# Side-chain swaps in a nanobody against adenine phosphoribosyltransferase

This site on adenine phosphoribosyltransferase from Chromohalobacter salexigens asks a binder to handle several kinds of chemistry at once. Acidic side chains and arginines lie among prolines, leucines and aromatic rings, spread over loops, a strand and helices. Covering the nonpolar groups also takes water from their polar neighbours, which then need new partners.

Target: MSIYGDYIKSVIRTVPDWPQPGVNFRDITPVLQNSAAFRKLIDSFVHRYQELNLDAIAAIDARGFIIGAPVAYELGCSFVPVRKKGKLPFKTISETYTLEYGASTVELHSDAFREGDRILVMDDLIATGGTMLAAASLIQRSGGQVVETATIIDLPELGGAQKIRDAGHGVFAVCTFTENE

Starting nanobody: QVQLQESGGGLVQAGGSLRLSCTTSGFTGSVNTMSWFRQAPGEEREFVGAINVARGLTDYADSVKGRFTISRDNAKNTFYLQMNSLKTEDTAVYYCAKPKQGSSDNLRDFYKYWGQGTQVTVSS

The two are predicted to dock like this:
């Protein structure tokens, strides 16, 4: 947990029964709209990673881009988008992952990494972990080394962070939410 | 152990009705929320409807509004999906799922607990 985790958690908005009855939506928009909160959010990742010699940040479409780009800028490393199938031009490699309720495909550019590049994988939230695991697999197939996976929000009751750890990857989250919060 | 179990599926002619059940077990306390999804062969699982009984809220996919109704029994351990005026395009495996929290564009990531599914086949 970062030193700003409790603060960032306090700024995140919870919207009950949205987009459907029974769902508690954790809205990061108030963090983004508050310049002091947004700076502290980005600083949480920069302080953690500034001495880890990252070559790139691979950020997941679409809200992972919001945090991945400024972190890459501050760290002085490259930014690589990981997008859903069909969203990237030029040559790509892809990974299809199976969920309990279907399958999805993510892509990145075939020329994104050199062998042995040290990569941080970023998204705004980890729920069931499928997208993050697919991104990590795609990076490894590209010759990159996944240093860690990082997010703003972990939802531990959904089990995604544990699945990522079981696959051998570290997980960092700025804050967590349980169902009762 | 938390479990959801669907039942009541079967073969029905178009224009007919069918009621599915979702029995809950292993939860502490009363279960006030439930969602229904369906999946046709070769397609992604799609939202059908949801209920929060404690707040008196329901929502339904446009394709089923006015035809399907979600309710809960007085014992608070079974949810129902009443399907009226069935069409051949309603043919699918139907699942109940317990909604939780989320922040994703993918609504299906908001659900950890799923039933095994029950087949509904609507013939013309």
């Amino acid at each position: 947990m970062s030193i700003y985790g409790d603060y960032i958690k306090s700024v995140i908005r919870t919207v009950p029964d949205w987009p459907q009855p029974g769902v508690n939506f954790r809205d990061i928009t108030p963090v983004l709209q508050n310049s002091a909160a947004f700076r502290k959010l980005i600083d949480s990742f920069v302080h953690r990673y500034q001495e880890l010699n990252l070559d790139a940040i691979a950020a997941i479409d679409a809200r992972g881009f919001i945090i991945g780009a400024p972190v890459a800028y501050e760290l002085g490393c490259s930014f690589v988008p990981v997008r859903k199938k069909g969203k990237l031009p030029f040559k790509t490699i892809s990974e299809t992952y199976t969920l309990e309720y279907g399958a999805s495909t993510v892509e990145l550019h075939s020329d994104a990494f050199r062998e042995g590049d040290r990569i941080l994988v970023m998204d705004d939230l980890i729920a069931t972990g499928g997208t993050m695991l697919a991104a990590a697999s795609l990076i490894q197939r590209s010759g990159g080394q996944v240093v860690e996976t990082a997010t703003i929000i972990d939802l531990p009751e959904l089990g995604g962070a544990q699945k990522i750890r079981d696959a051998g990857h570290g997980v960092f989250a700025v804050c967590t939410f349980t169902e009762n919060e | 152990q938390v479990q959801l179990q669907e039942s009541g599926g079967g073969l029905v002619q178009a224009g007919g009705s069918l009621r599915l059940s979702c029995t809950t077990s292993g939860f502490t306390g009363s279960v006030n929320t439930m969602s229904w999804f369906r999946q046709a062969p070769g397609e992604e699982r799609e939202f059908v409807g949801a209920i929060n009984v404690a707040r008196g809220l329901t929502d339904y996919a446009d394709s089923v509004k006015g035809r399907f109704t979600i309710s809960r029994d007085n014992a608070k351990n079974t949810f129902y999906l009443q399907m009226n005026s069935l069409k051949t395009e309603d043919t699918a495996v139907y699942y109940c799922a317990k909604p939780k929290q989320g922040s994703s564009d993918n609504l299906r990531d908001f659900y950890k607990y799923w039933g095994q599914g029950t087949q509904v086949t609507v013939s013309s």

All structures and binding effects here are computed, not measured. Residues are numbered sequentially along each chain, not by an antibody scheme. Each candidate makes one or more swaps in the best design so far and is compared with it.

## 1. G102P

Binder G102, in CDR3, forms backbone hydrogen bonds with the main chain of target N24 and R26. Proline is expected to reduce affinity and is not kept. The candidate has no reliable pose, but proline lacks an amide hydrogen and restricts the backbone, which probably hinders this pairing.

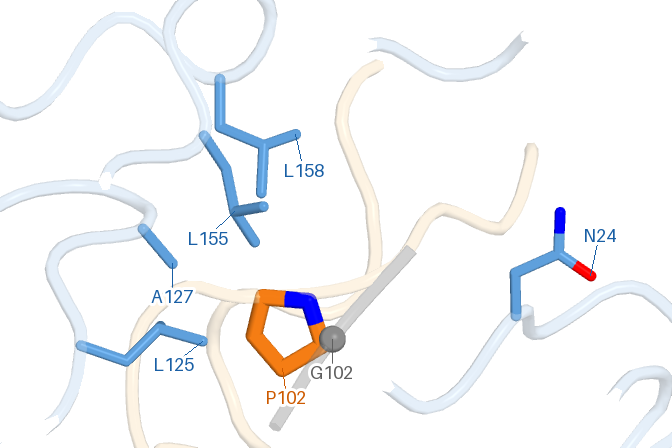
G102P laid onto the earlier pose, with the old residue gray, the new one orange and target residues, including N24 and L125, blue. Only one of the repeated predictions is pictured each time, with dashes for its possible hydrogen bonds; some don't hold up in repeat predictions, and the text doesn't count them.

## 2. S104W

S104 in CDR3 only grazes target F25 and R63. The tryptophan candidate scores below the best design so far, so serine stays. No dependable pose emerges, leaving crowding by the large indole as a conjecture.

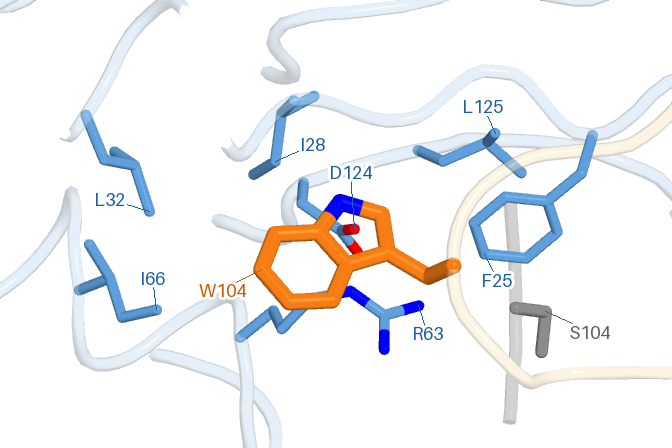
S104W laid onto the earlier pose, near target F25, I28 and R63.

## 3. K100V

K100 in CDR3 forms salt bridges with target E157 and E179, lies against L158 and E179, and shares a backbone hydrogen bond with N24. Valine is expected to enhance affinity and is carried forward. It loses those polar bonds but still meets L158 and E179, while binder K112 gains a hydrogen bond to the L158 backbone. A compact nonpolar group may cost less to bury here than a flexible charged one.

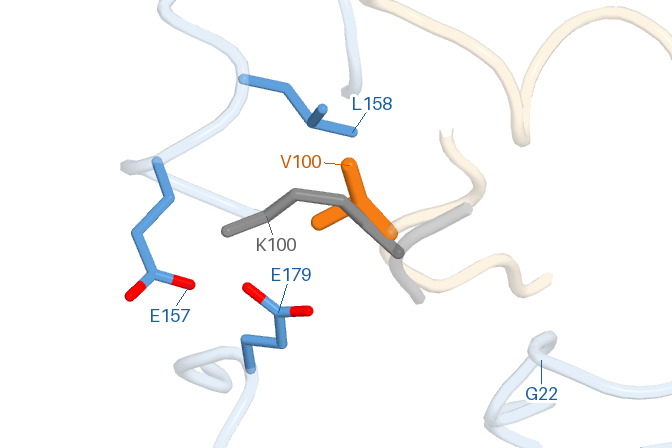
K100V with target E157, L158 and E179.

## 4. R108L

R108 in CDR3 rests against target Y101. With leucine, the candidate scores above the best design so far and replaces it. The Y101 contact persists; binder N52 and Q101 gain contacts with target P21 and E179 respectively, and binder K98 loses its salt bridge to E179. Leucine plausibly covers the ring without the cost of desolvating a charge.

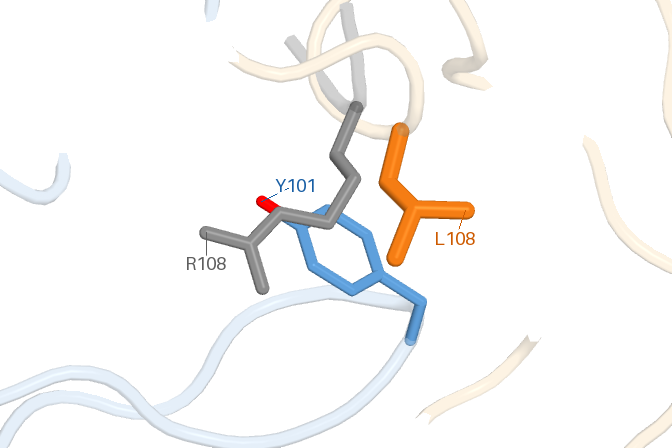
R108L beside target Y101.

## 5. S103F

S103 in CDR3 touches target F25 and hydrogen-bonds through its backbone to R63. Phenylalanine is expected to reduce affinity and is set aside. It keeps both interactions and adds packing against target I28 and R63, so the contacts alone do not explain the loss.

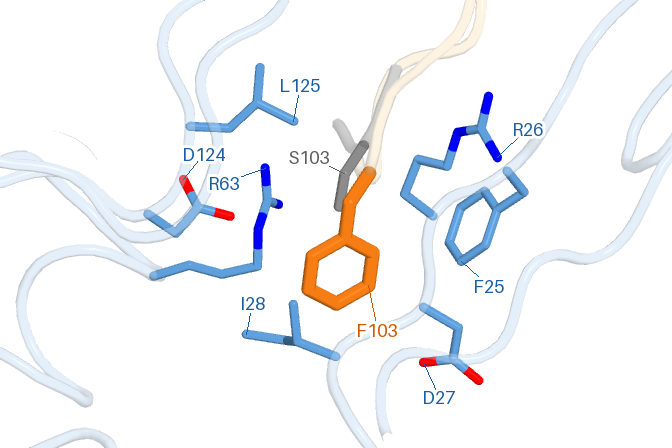
S103F among target F25, I28 and R63.

## 6. G102W

Tryptophan replaces binder G102, the backbone partner of target N24 and R26. This candidate scores far below the best design so far. The pairing survives and the indole meets target P19, V23 and F25, but binder F110 loses F25 and binder K112 loses its bond to L158. The indole may compete for the patch that F110 occupies. Glycine stays.

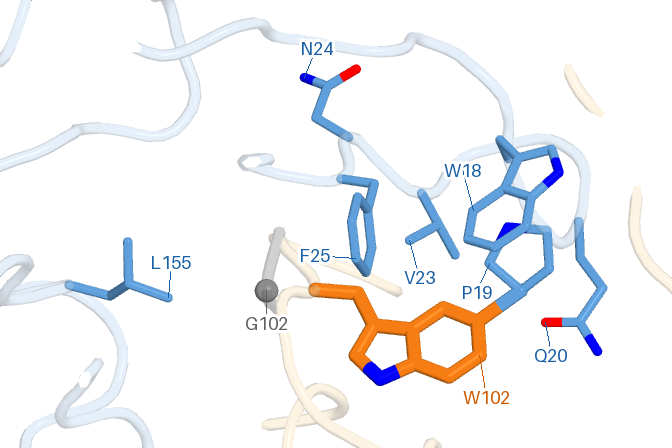
G102W with target P19, V23 and F25.

## 7. R55H/T58M/N106A

In CDR2, R55 forms a salt bridge with target D17 and T58 skims P21; in CDR3, N106 skims target Y101. Together the swaps are expected to enhance affinity, and all are kept. H55 hydrogen-bonds to D17, M58 remains marginal, and A106 has no persistent contact. Histidine may satisfy D17 with a less flexible side chain, although no single swap can be credited.

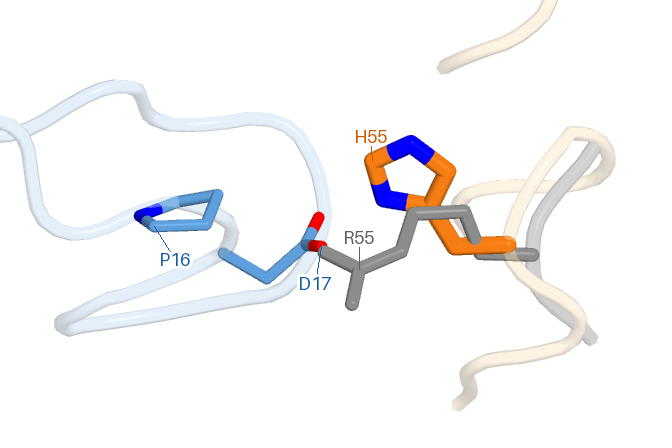
R55H beside target P16 and D17.

## 8. L57N/Q101R/L108M

Binder L57, in CDR2, covers target D17 and P21, and binder L108 covers Y101. Q101 in CDR3 fits against target N24, L155 and E179, hydrogen-bonding to R26, E179 and the F177 backbone. The combination is expected to reduce affinity greatly and is dropped. N57 and M108 keep their predecessors' partners, whereas R101 loses the R26 and F177 bonds and brings positive charge near R26. Repulsion is a plausible contributor, though the swaps are not separated.

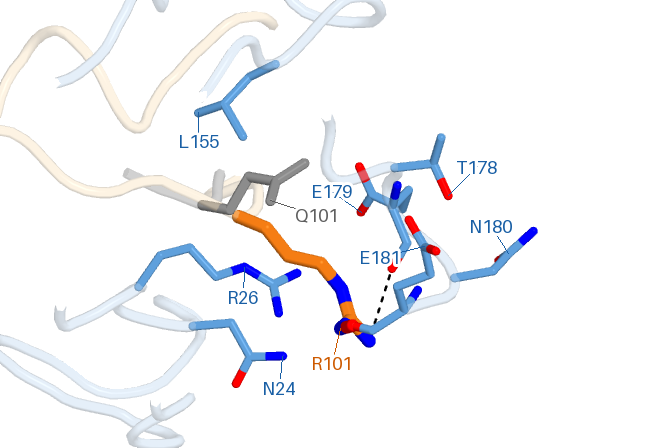
Q101R with target N24, R26 and E179.

## 9. S103D

Binder S103 now hydrogen-bonds to target D124 as well as engaging F25 and R63. Aspartate scores far below serine and is rejected. It shifts to hydrogen-bond with target T128 and the A127 backbone, while binder Q101 loses contacts with E179 and binder D59 loses its bond to Q20. Repulsion from D124 may displace the loop.

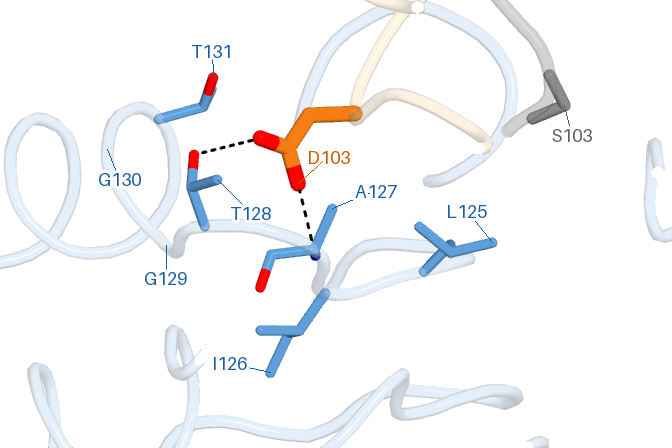
S103D near target A127 and T128, with the old binder laid onto the new pose.

## 10. Q101D

This swap shortens and charges binder Q101, which links target R26, F177 and E179. A large reduction in affinity is expected, and glutamine is retained. D101 forms a salt bridge with R26 and still touches L155, but gives up N24, F177 and E179. Aspartate probably cannot replace the reach and hydrogen-bond donation of the neutral amide.

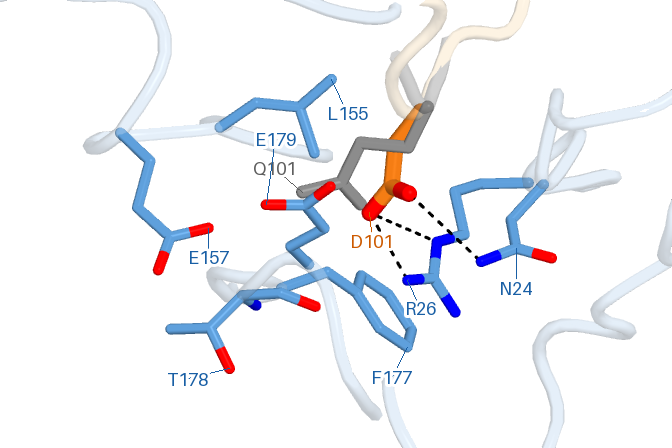
Q101D with target R26, L155, F177 and E179.

## 11. T33A

T33 in CDR1 sits against target G22. The alanine candidate scores above the best design so far and takes its place. A33 only brushes target P21 and G22. The contacts give no clear reason, though a smaller side chain may let this target loop settle more comfortably.

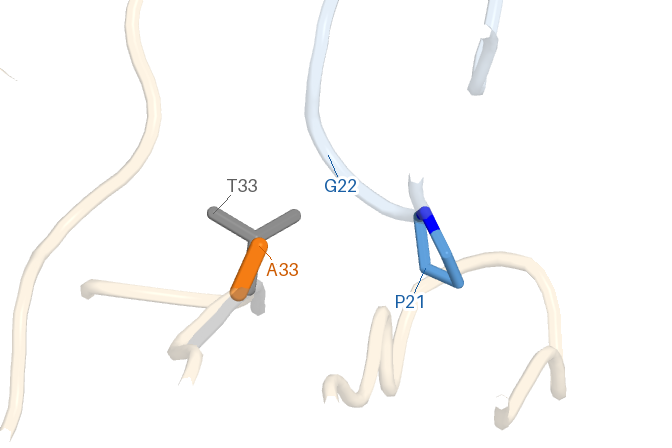
T33A beside target P21 and G22.

## 12. A50L

A50 in CDR2 presents its methyl group to target P21. Leucine is expected to reduce affinity sharply and is discarded. The candidate cannot be placed reliably on the target; one inference is that P21 leaves room for only a small side chain.

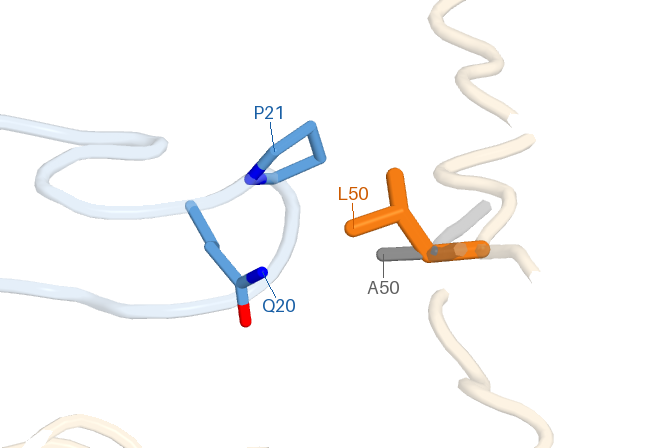
A50L with target Q20 and P21.

## 13. S103Y

Tyrosine replaces binder S103, which contacts target F25, R63 and D124. The result scores below the best design so far and is not adopted. The ring also reaches target R26, D27 and I28, but the D124 hydrogen bond disappears and binder L107 leaves Q20. Taken with phenylalanine, this suggests that a ring fits less well than serine despite touching more of the target.

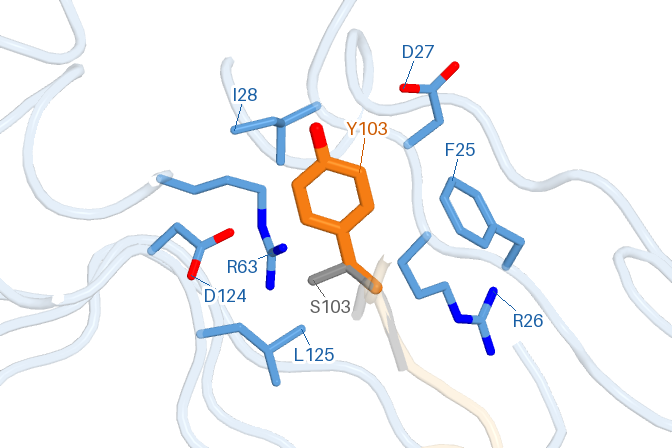
S103Y among target F25, I28, R63 and D124.

## 14. N52L

N52 in CDR2 hydrogen-bonds to target D17 and lies against P21 and G22. Leucine scores far below asparagine, which stays. L52 hardly reaches these residues, binder H55 also loses its D17 bond, and binder D59 and L107 lose packing with Q20. The amide appears to position CDR2 in a way that a similarly sized hydrocarbon cannot.

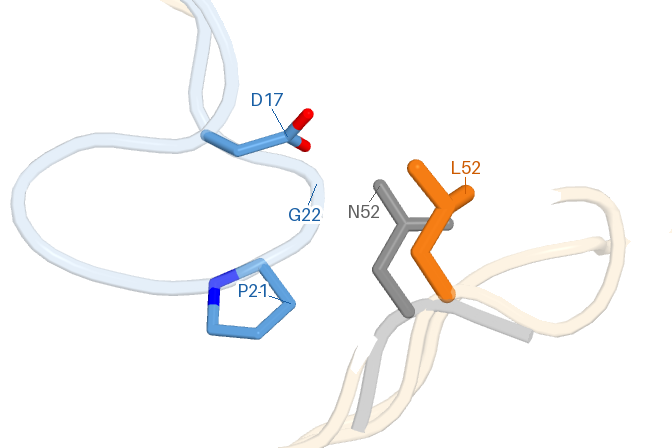
N52L with target D17, P21 and G22.

## 15. Q101T/G102L/L108R

Binder Q101 bonds to target R26, F177 and E179, binder G102 pairs with N24 and R26, and binder L108 covers target Y101. Changing all three is expected to reduce affinity greatly, so none is kept. T101 touches N24 and R26 without hydrogen bonds, L102 preserves the backbone pairing, and R108 moves to target L99. Earlier single swaps at these positions suggest that each could contribute.

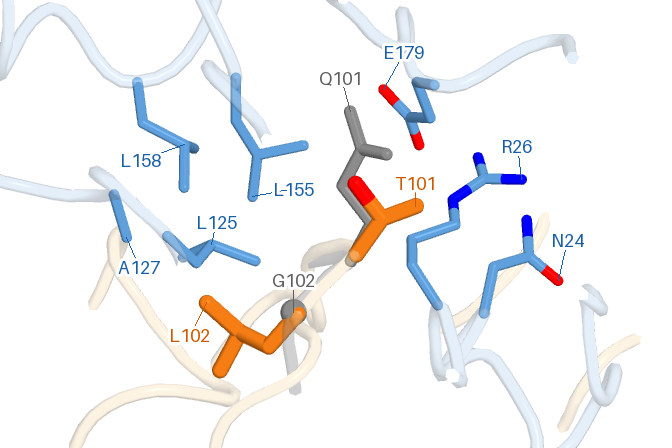
Q101T/G102L with target N24, R26, L155 and E179.

## 16. D109E

D109 in CDR3 hydrogen-bonds to target Y101. The glutamate candidate scores far below the best design so far and is dropped. E109 makes only glancing contact with target Y97, Y101 and T131, and other contacts shift around target Q20 and E179. Since the charge is unchanged, the extra methylene probably misplaces the carboxylate.

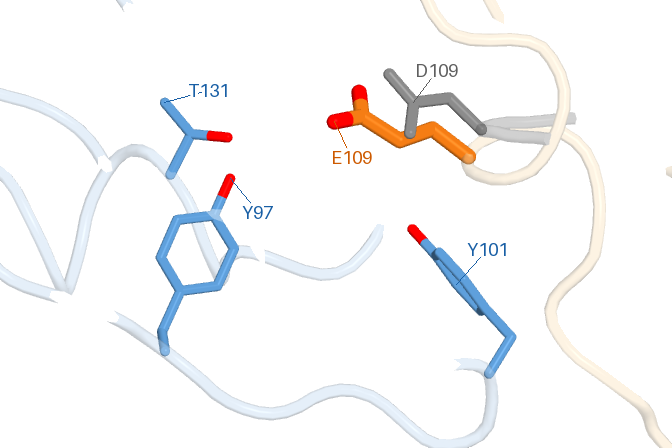
D109E near target Y97, Y101 and T131.

## 17. S103D/L107R/L108I

In CDR3, S103 engages target F25, R63 and D124, while L107 and L108 lean on target Q20 and Y101 respectively. A steep reduction in affinity is expected, and the swaps are rejected. D103 gains a salt bridge with R63 but lies near the like-charged D124, R107 finds no lasting partner, and I108 touches target Y101 and G102. Repulsion and lost packing may both matter; S103D alone is already very unfavorable in an earlier background.

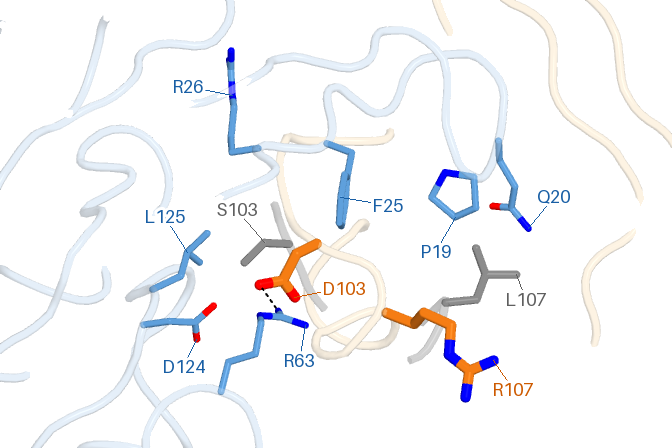
S103D/L107R with target Q20, F25, R63 and D124.

## 18. I51V

I51 in CDR2 makes only faint contact with target P21. Valine leaves predicted affinity essentially unchanged, and isoleucine is retained. V51 is equally peripheral, which may explain the tolerance, although binder L107 loses its contact with Q20.

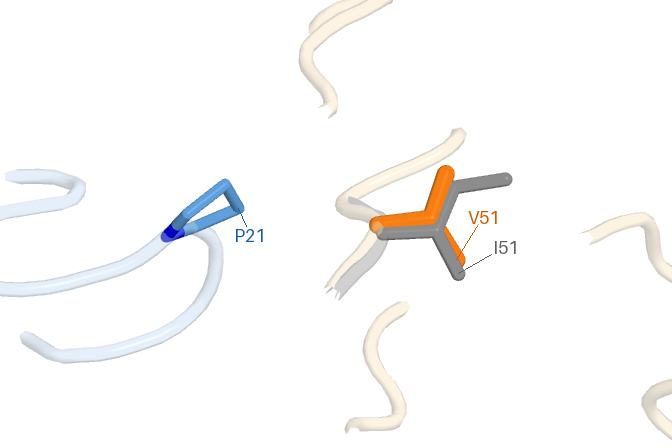
I51V beside target P21.

## What the predictions favor

The best design overall carries T33A/R55H/T58M/K100V/N106A/R108L. It scores far above the starting nanobody, and its interface is modelled with confidence.

Final nanobody: QVQLQESGGGLVQAGGSLRLSCTTSGFTGSVNAMSWFRQAPGEEREFVGAINVAHGLMDYADSVKGRFTISRDNAKNTFYLQMNSLKTEDTAVYYCAKPVQGSSDALLDFYKYWGQGTQVTVSS

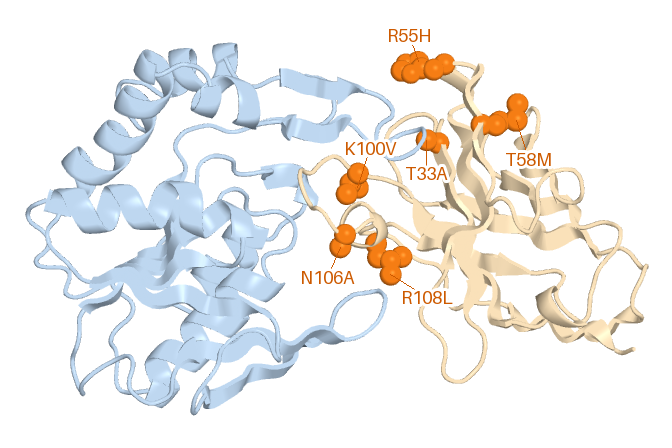
The final complex, with the target pale blue, the binder pale orange and side chains that differ from the start as orange spheres.

CDR3 carries most of the modelled interface. Along the target's N24–R26 strand, the predictions favor a neutral glutamine at binder position 101 to bond with R26 and the F177 backbone, glycine at 102 for backbone pairing, and a small, uncharged serine at 103 near R63 and D124. Binder F110 covers target P19, V23 and F25. Aliphatic side chains are preferred to positive ones at binder positions 100 and 108, with valine against target L158 and leucine against Y101. That tyrosine also contacts framework R45 and W114 and hydrogen-bonds to binder D109, whose length appears to matter.

Against the target's D17–G22 loop, the predictions favor small alanines at binder positions 33 and 50 and a hydrogen-bonding asparagine at 52, with binder H55 as another partner for D17. They disfavor bulk at binder positions 50 and 102–104, proline at 102, charge at 101, an acid at 103, leucine at 52 and a longer acid at 109. An added salt bridge or a broader contact does not by itself raise predicted affinity at this site.